# Fitting an antibody to a helical face of a YdeI/OmpD-associated protein

A lone phenylalanine stood out at this site, the only aromatic residue on a helical surface rich in charged side chains. The target was a bacterial YdeI/OmpD-associated family protein, possibly a single domain of it, and the binder was an antibody Fv. All structures and binding effects here were computed, and however believable they look, none was measured.

Target sequence: MSADPSGLRRPRHPIPDFVMTALNERGLMKAYKARPAYQQNDYIGWINQAKRQETREKRLRQMLDELEAGGVYMNMKHPASERA

Starting design: VH: DVQLQESGPSLVKPSQTLSLTCSVTGDSVSSNLSSWIRKFPGNRLEYMGYVTSEGDIYYNPSLKSRISITRDTSKNQYYLDLNSVTTEDTATYYCANNGGRYWGQGTLVTVSA VL: DIVLTQSPATLSVTPGNSVSLSCRASQSFSYLLHWYQQKSHESPRLLIKYLDERASGIPSRFRGRGRGTRFRLSINSVETEDFGMYFCQQILQSHRTFGGGTKLEIK

The two are predicted to dock like this:
Amino acid sequence: MSADPSGLRRPRHPIPDFVMTALNERGLMKAYKARPAYQQNDYIGWINQAKRQETREKRLRQMLDELEAGGVYMNMKHPASERA
Amino acid sequence: DVQLQESGPSLVKPSQTLSLTCSVTGDSVSSNLSSWIRKFPGNRLEYMGYVTSEGDIYYNPSLKSRISITRDTSKNQYYLDLNSVTTEDTATYYCANNGGRYWGQGTLVTVSA
Amino acid sequence: DIVLTQSPATLSVTPGNSVSLSCRASQSFSYLLHWYQQKSHESPRLLIKYLDERASGIPSRFRGRGRGTRFRLSINSVETEDFGMYFCQQILQSHRTFGGGTKLEIK
């Protein structure tokens, strides 16, 4: 786990089965693990906050699309994850 | 072009172990999720299990006590062992990878005394 | 376990007509569903991944949709090459399950 000395550690969210399944199915687990620890945890927390399964899956789809494209985090530019 | 091919016996006796090999060409076996699926007489499909690119393994709970999935990246192969087979394990066995994008041709395995 | 119930079991159609195949799930979800085609003496072929995305090389006459517990595969203007078995698959859980299939046959 990557810890930022300027930030406080937040609760670590376990990856739900449906998220893990989709990461593996789309071949994005390596891309997910290459993201900073806060992004990994915040993605999962954001997905889990949704009350309806449909919304959880919509958020999952956004995470997967951002991981596939690279260079984006939560609709914001993230140059460190850009690929050629 | 990615190709998968199942190999192994076509006839297995009850109580024995069914052992199958999936040979992969055109891509590394560790590049993506590698799975085993079987089709019973009557066209029912059953997902048996998988190994992820990182080596994590899932087994179908109905098979968990009898199934083993392993891989050998140096040979670019992955394997299915199904122990203690019965006639109910008669099926066409498929290997598949990359989320079902590529499938082997399938191999019929008959379990008969 | 998530049970997928496909209907009808068999669907007879004249080429040129359009059809819709049903897949009903025992629990609610939306995105994590695939559709496969399997013709006689062939391996399954991925048609639609993730609810509505056509796999590579799949003609635009194939379309997937749904949410909740109700999912459909549409085939506009069925061609003779389309006859065979169609299966839905959920990937919501590691224990992935298939529907029982719909046989599409010539009328």

Antibody residues carry H: for the heavy chain or L: for the light chain, and target residues have no prefix. Numbering runs sequentially along each chain and follows no antibody scheme.

At the start, the light chain made most of the contacts. CDR-L1 lay against Phe18, Glu57 and their neighbours, CDR-L3 reached Asp17, Phe18, Thr21 and Glu25, and CDR-H2 met Asn24, Met29 and Lys33. Each trial was compared with the working design, the best found up to that point.

## Trial 1: H: glutamate 54 to phenylalanine

Phenylalanine at this CDR-H2 position was predicted to be damaging. H:Glu54 had rested against Met29 and formed a salt bridge with Lys33. The ring kept the methionine contact but had no charge to offer the lysine, which probably explained the loss.

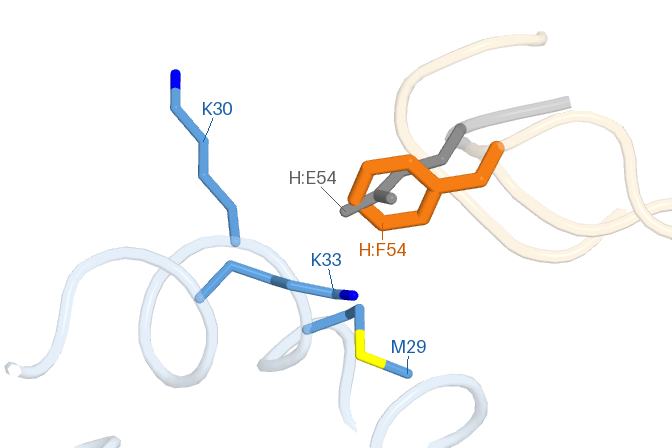
H: glutamate 54 to phenylalanine near Met29, Lys30 and Lys33, with the old side chain in gray, the new one in orange and target residues in blue. Here and below, any dashes link polar atoms that lie close in one sampled model; only those that persist from model to model count as bonds in the text.

## Trial 2: L: leucine 32 to isoleucine and L: leucine 92 to tyrosine

This pair scored below the working design. In CDR-L1, L:Leu32 had touched Phe18, Glu57 and Leu60, with a backbone hydrogen bond to Glu57, whereas isoleucine reached only Phe18. In CDR-L3, L:Tyr92 met Phe18 as the leucine had.

New hydrogen bonds to Qln53's side of the site, from L:Ser28 and L:Phe29, did not make up the difference, and the salt bridges from H:Glu54 to Lys33 and from L:Arg67 to the target's Glu54 disappeared. This trial alone could not separate the two changes.

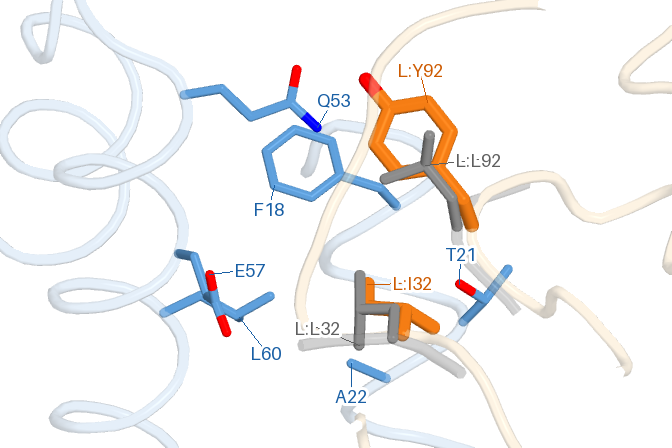
L: leucine 32 to isoleucine and L: leucine 92 to tyrosine, with Phe18, Gln53, Glu57 and Leu60.

## Trial 3: H: glutamate 54 to aspartate

Aspartate was predicted to be tolerated, scoring level with the working design, and was not carried forward. The shorter acid gave up Met29 but still paired with Lys33. Phenylalanine had done the reverse, so the charge appeared to matter more here than the nonpolar contact.

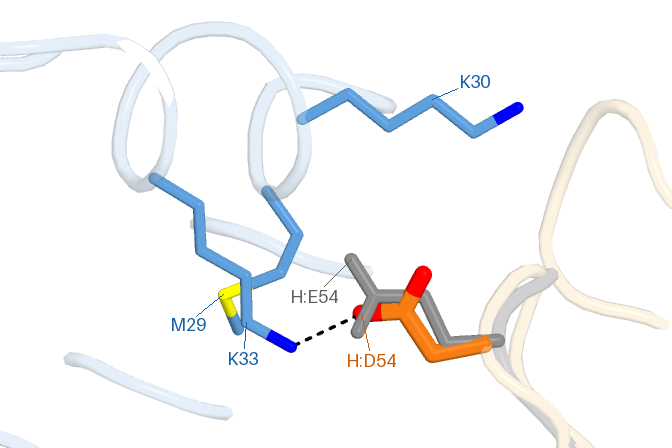
H: glutamate 54 to aspartate, beside Met29, Lys30 and Lys33.

## Trial 4: L: phenylalanine 29 to glutamine

With glutamine at this CDR-L1 position, computed binding went down sharply. L:Phe29 had only grazed Gln53 and Glu57, yet the variant could not be placed reliably on the target. Such faint contacts did not explain the result. The ring may have supported the loop from within, as hydrophobic residues in CDR-L1 often do.

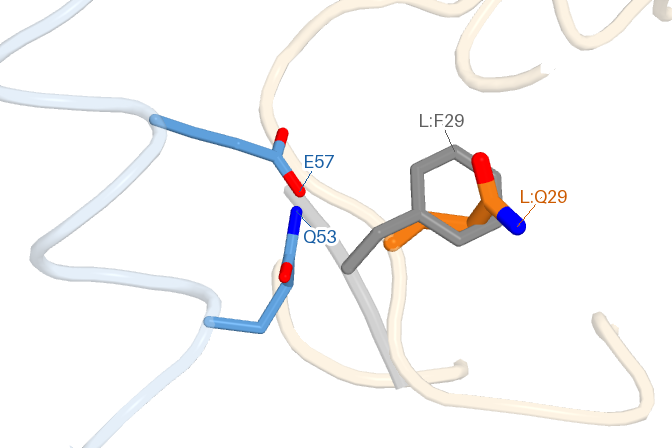
L: phenylalanine 29 to glutamine, laid onto the earlier design's pose near Gln53 and Glu57.

## Trial 5: L: phenylalanine 29 to lysine

Predicted affinity was far lower with lysine. Although a positive charge might seem suited to nearby Glu57, no dependable binding arrangement emerged. Both flexible, polar replacements had fared badly, consistent with a structural role for the phenylalanine.

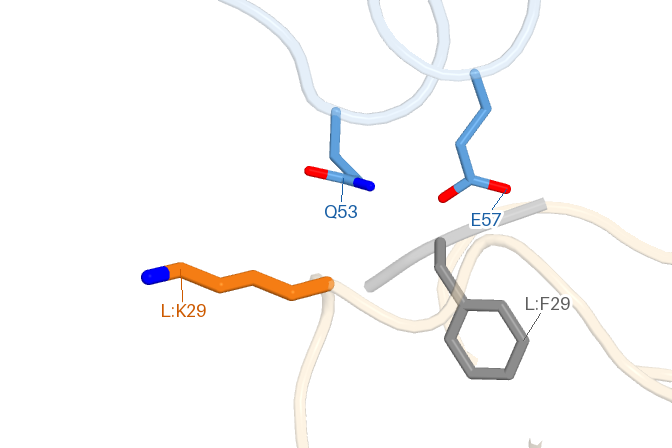
L: phenylalanine 29 to lysine, superimposed on the earlier design's pose beside Gln53 and Glu57.

## Trial 6: L: leucine 32 to isoleucine

On its own, isoleucine was predicted to be severely damaging. The leucine had spanned Phe18, Glu57 and Leu60, but the variant settled into no trustworthy pose. Isoleucine is equally hydrophobic but branches closer to the backbone, a shape that may have fitted poorly between the helices. The milder loss in trial 2 suggested that L:Tyr92 had partly compensated.

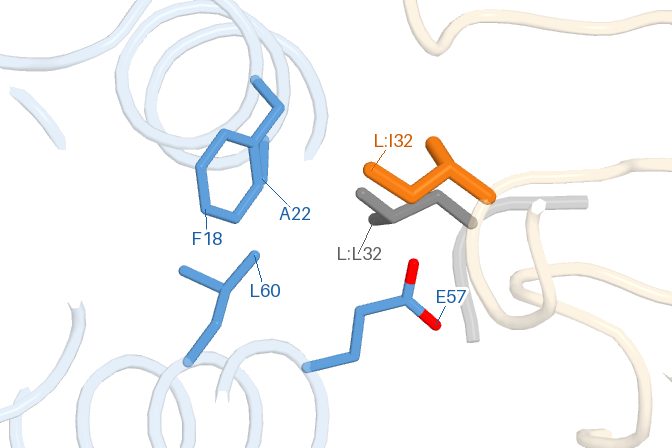
L: leucine 32 to isoleucine, among Phe18, Ala22, Glu57 and Leu60.

## Trial 7: L: arginine 96 to tyrosine

Tyrosine at this CDR-L3 position was predicted to be advantageous, and the variant became the working design. L:Arg96 had formed a salt bridge with Glu25. The tyrosine hydrogen-bonded to that glutamate and also lay against both it and Thr21. The backbone of L:Ile91 gained a hydrogen bond to Thr21, while L:His34 lost one to Glu25.

A rigid ring that covered surface while still offering the acid a partner seems to have been worth more than the charge pair.

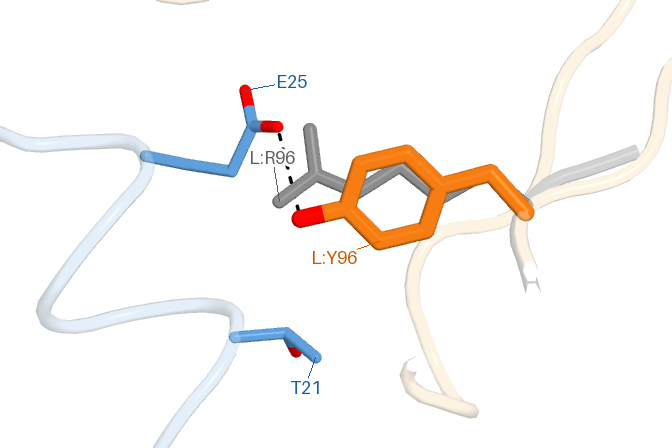
L: arginine 96 to tyrosine, facing Thr21 and Glu25.

## Trial 8: L: leucine 32 to phenylalanine and L: tyrosine 96 to glycine

Together these changes left computed binding about where it was, and neither was kept. L:Phe32 retained Glu57 and Leu60 and reached Ala22 and Leu64, but lost Phe18 and the backbone bond to Glu57. Glycine gave up the tyrosine's hold on Thr21 and Glu25. Elsewhere, H:Tyr50 engaged Asn24 and L:Ile91 lost its bond to Thr21. Gains may have balanced losses, so neither change could be called harmless alone.

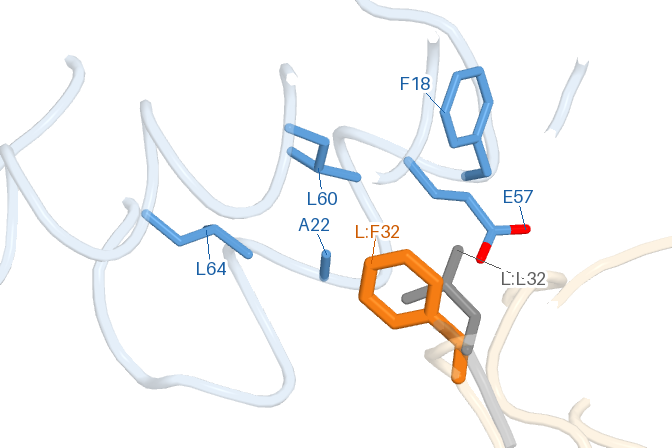
L: leucine 32 to phenylalanine, with Phe18, Ala22, Glu57, Leu60 and Leu64.

## Trial 9: L: phenylalanine 29 to lysine and L: leucine 92 to asparagine

The combination scored far below the working design. L:Lys29 only brushed Gln53. L:Asn92 kept the hydrogen bond between its backbone and that of Phe18 but lost the leucine's nonpolar contact with that residue. CDR-L1 also loosened, as L:Ser30 lost its backbone bond to Glu57 and L:Tyr31 its bond to Arg26. The lysine had already been severely damaging in trial 5, so the asparagine's share was unclear.

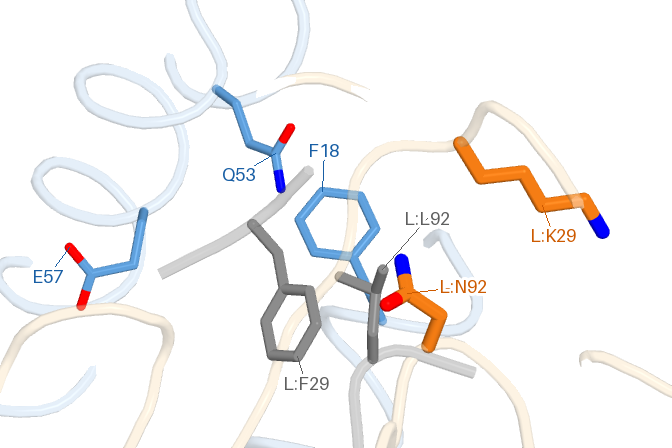
L: phenylalanine 29 to lysine and L: leucine 92 to asparagine, near Phe18, Gln53 and Glu57.

## Trial 10: L: serine 30 to threonine

Predicted affinity was essentially unchanged with threonine, and serine stayed. The backbone at this CDR-L1 position still bonded to Glu57. Threonine added a side-chain hydrogen bond to that residue and touched the target's Glu54, but these extra contacts brought no clear benefit.

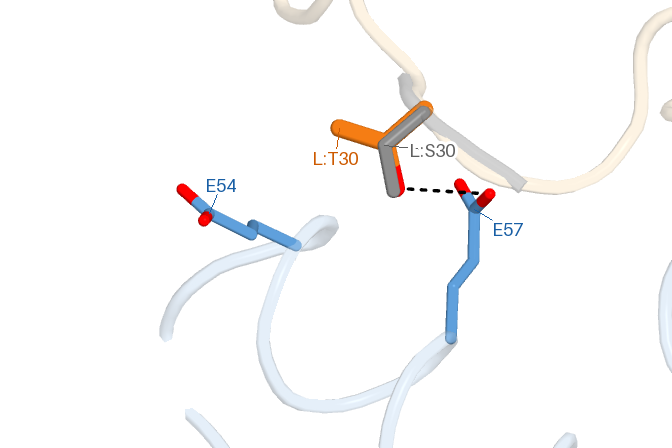
L: serine 30 to threonine, next to the target's Glu54 and Glu57.

## Trial 11: H: glycine 99 to aspartate and L: isoleucine 91 to methionine

Computed binding fell steeply with this pair. H:Gly99, in CDR-H3, had sat just within reach of Glu25, while L:Ile91, in CDR-L3, had leaned on Glu25 and bonded to Thr21 through its backbone. The variant yielded no credible complex. Aspartate may have repelled Glu25, or the longer methionine may have crowded it, but neither was tested alone.

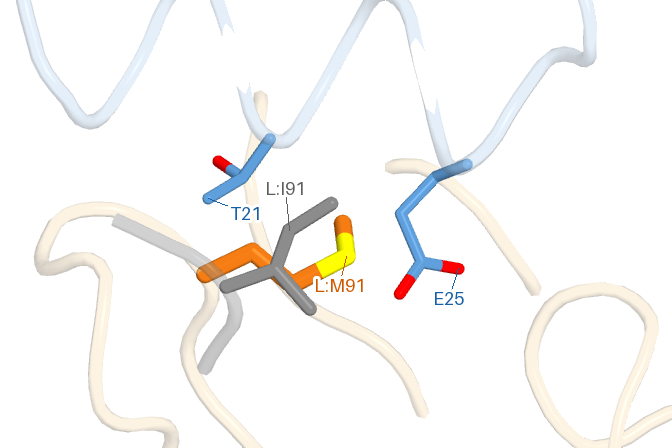
L: isoleucine 91 to methionine, beside Thr21 and Glu25.

## Trial 12: H: glycine 99 to glutamine

The glutamine variant scored below the working design. Where glycine had skimmed Glu25, the new side chain only skimmed Glu25 and Arg26, and L:Tyr31 lost contact with Leu64. These small shifts did not clearly explain the drop. The short loop may have needed glycine's compactness or backbone freedom, which would also fit the aspartate result.

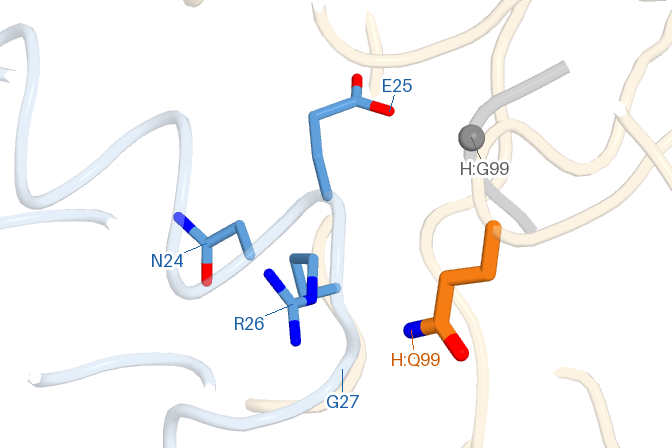
H: glycine 99 to glutamine, near Asn24, Glu25, Arg26 and Gly27.

## Trial 13: L: isoleucine 91 to alanine and L: leucine 92 to phenylalanine

Predicted affinity was higher with these adjacent CDR-L3 changes, and both joined L:Tyr96 in the working design. Alanine preserved the backbone bond to Thr21 and the contact with Glu25 despite its smaller size. L:Phe92 kept both of the leucine's interactions with Phe18 and extended to Gln53 and Glu57.

Around them, L:His34 regained its bond to Glu25 and L:Tyr50 bonded to that residue's backbone. L:Leu32 picked up Ala22 and let go of Glu57 and Leu60. The ring may have bridged the helices while alanine eased crowding near Glu25, but the credit belonged to the pair.

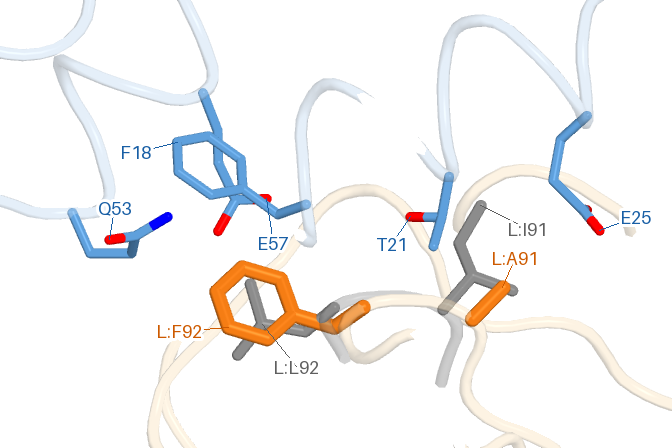
L: isoleucine 91 to alanine and L: leucine 92 to phenylalanine, with Phe18, Thr21, Glu25, Gln53 and Glu57.

## Trial 14: H: leucine 33 to arginine and L: serine 30 to tyrosine

These two changes were predicted to be strongly damaging. In CDR-H1, H:Leu33 had been in only marginal contact with Asn24 and Glu25, and arginine made a salt bridge to the latter. L:Tyr30 kept the backbone bond to Glu57 and spread over the target's Glu54, Glu57 and Lys58, giving up serine's side-chain bond.

L:Ala91 lost its bond to Thr21, and L:Tyr31 lost Leu64. The bulkier residues may have disturbed the fit, though the contacts did not account for so large a drop or show which change caused it.

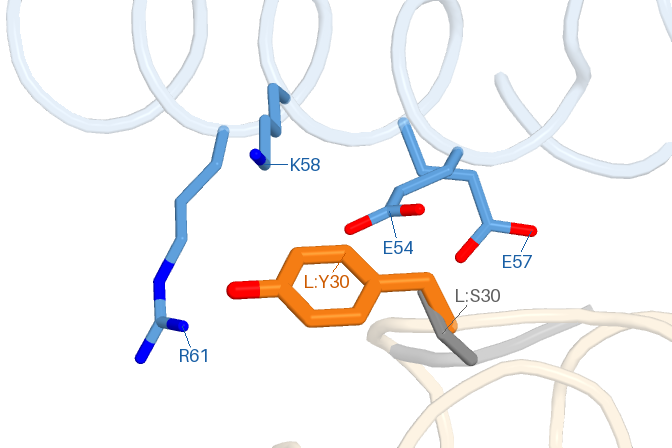
L: serine 30 to tyrosine, against the target's Glu54, Glu57, Lys58 and Arg61.

## Trial 15: L: tyrosine 31 to tryptophan

Computed binding went down with tryptophan at this CDR-L1 position. L:Tyr31 had hydrogen-bonded to Arg26 and, through its backbone, to Glu57, while resting on Arg61 and Leu64. Tryptophan also covered Glu57 and Leu60 and bonded to the backbone of Glu57, but lost the link to Arg26.

L:Asp52 and L:Glu53 gained salt bridges to Arg61, while L:Ser30 and L:Tyr50 lost hydrogen bonds to Glu57 and Glu25, respectively. Tyrosine's hydroxyl and smaller ring apparently suited this spot better than broader coverage did.

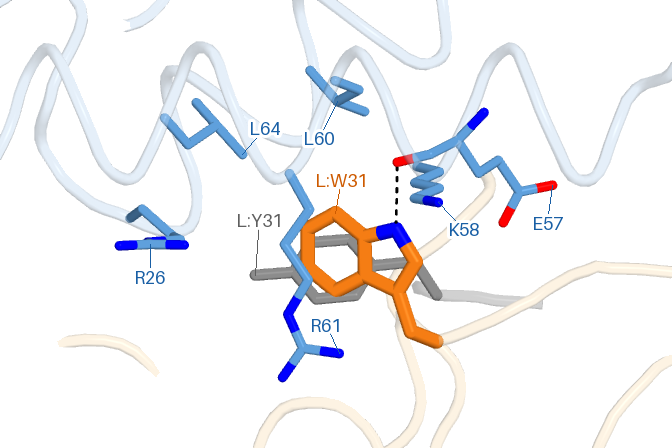
L: tyrosine 31 to tryptophan, with Arg26, Glu57, Leu60, Arg61 and Leu64.

## Trial 16: L: serine 30 to arginine

Arginine was predicted to be tolerated, with no clear gain, so the working design stood. It exchanged serine's side-chain bond to Glu57 for a salt bridge with the target's Glu54 and kept the backbone bond. As with threonine, the side chain seemed to matter little, perhaps because it could remain in water.

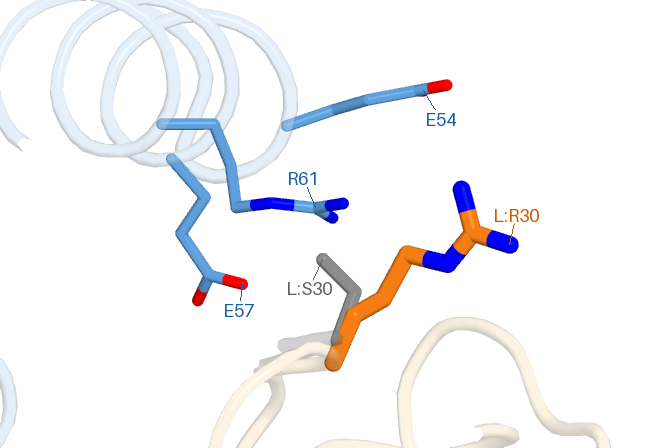
L: serine 30 to arginine, near the target's Glu54, Glu57 and Arg61.

## Trial 17: L: tyrosine 96 to serine

With serine here, the design scored far below the working design. The tyrosine had covered Thr21 and Glu25 and bonded to the acid, whereas serine made no lasting contact with the target. L:Tyr31 and L:Tyr50 each lost a hydrogen bond and H:Tyr58 left Met20, although salt bridges to Arg61 appeared.

A hydroxyl without the ring's reach was probably of little use. Glycine had been tolerated here in trial 8, but in an earlier design and alongside L:Phe32, which may have compensated.

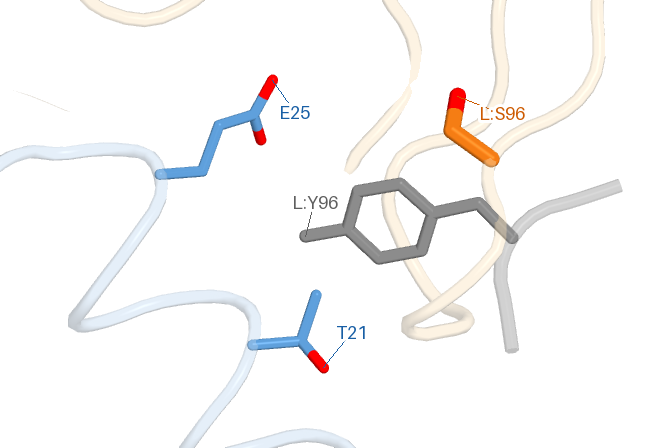
L: tyrosine 96 to serine, opposite Thr21 and Glu25.

## Trial 18: L: serine 94 to glutamate

Glutamate at this CDR-L3 position made predicted affinity much lower. L:Ser94 had hydrogen-bonded to Asp17 through both backbone and side chain, and the variant found no convincing position on the target. Replacing a small hydrogen-bond donor with a longer acid probably set one negative charge against another.

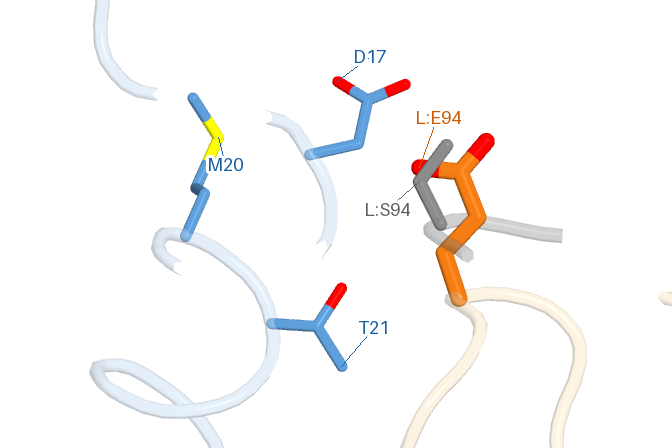
L: serine 94 to glutamate, near Asp17, Met20 and Thr21.

## The final design

The best design came from trial 13 and carried three changes, all in CDR-L3: L: isoleucine 91 to alanine, L: leucine 92 to phenylalanine and L: arginine 96 to tyrosine. It scored far above the start, although its predicted interface was only moderately confident.

Final sequence: VH: DVQLQESGPSLVKPSQTLSLTCSVTGDSVSSNLSSWIRKFPGNRLEYMGYVTSEGDIYYNPSLKSRISITRDTSKNQYYLDLNSVTTEDTATYYCANNGGRYWGQGTLVTVSA VL: DIVLTQSPATLSVTPGNSVSLSCRASQSFSYLLHWYQQKSHESPRLLIKYLDERASGIPSRFRGRGRGTRFRLSINSVETEDFGMYFCQQAFQSHYTFGGGTKLEIK

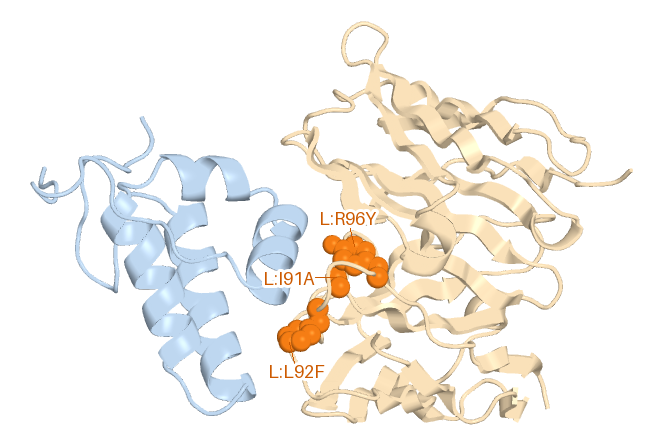
The whole final complex, with the target in pale blue, the binder in pale orange and the side chains that differ from the start as orange spheres.

## What this target wants from a binder

The predictions favored an interface carried by CDR-L3 and CDR-L1. In CDR-L3, that meant tyrosine at L:96 to cover Thr21 and bond to Glu25, a small L:Ala91 paired with an aromatic L:Phe92 against Phe18, and serine at L:94 for Asp17. In CDR-L1, they favored phenylalanine at L:29, tyrosine at L:31 to reach Arg26, and leucine at L:32 beside Phe18. Position L:30 accepted serine, threonine or arginine, each with a backbone bond to Glu57. The heavy chain did best with an acid at H:54 for Lys33 and glycine at H:99.

The predictions argued against polar replacements at L:29, tryptophan at L:31, isoleucine at L:32, an acid facing Asp17, added bulk at H:99, and shrinking L:96 on its own. Despite the site's many charges, added salt bridges did not bring higher computed binding. The gains came with well-placed aromatic rings that kept the surrounding backbone hydrogen bonds of CDR-L3 intact.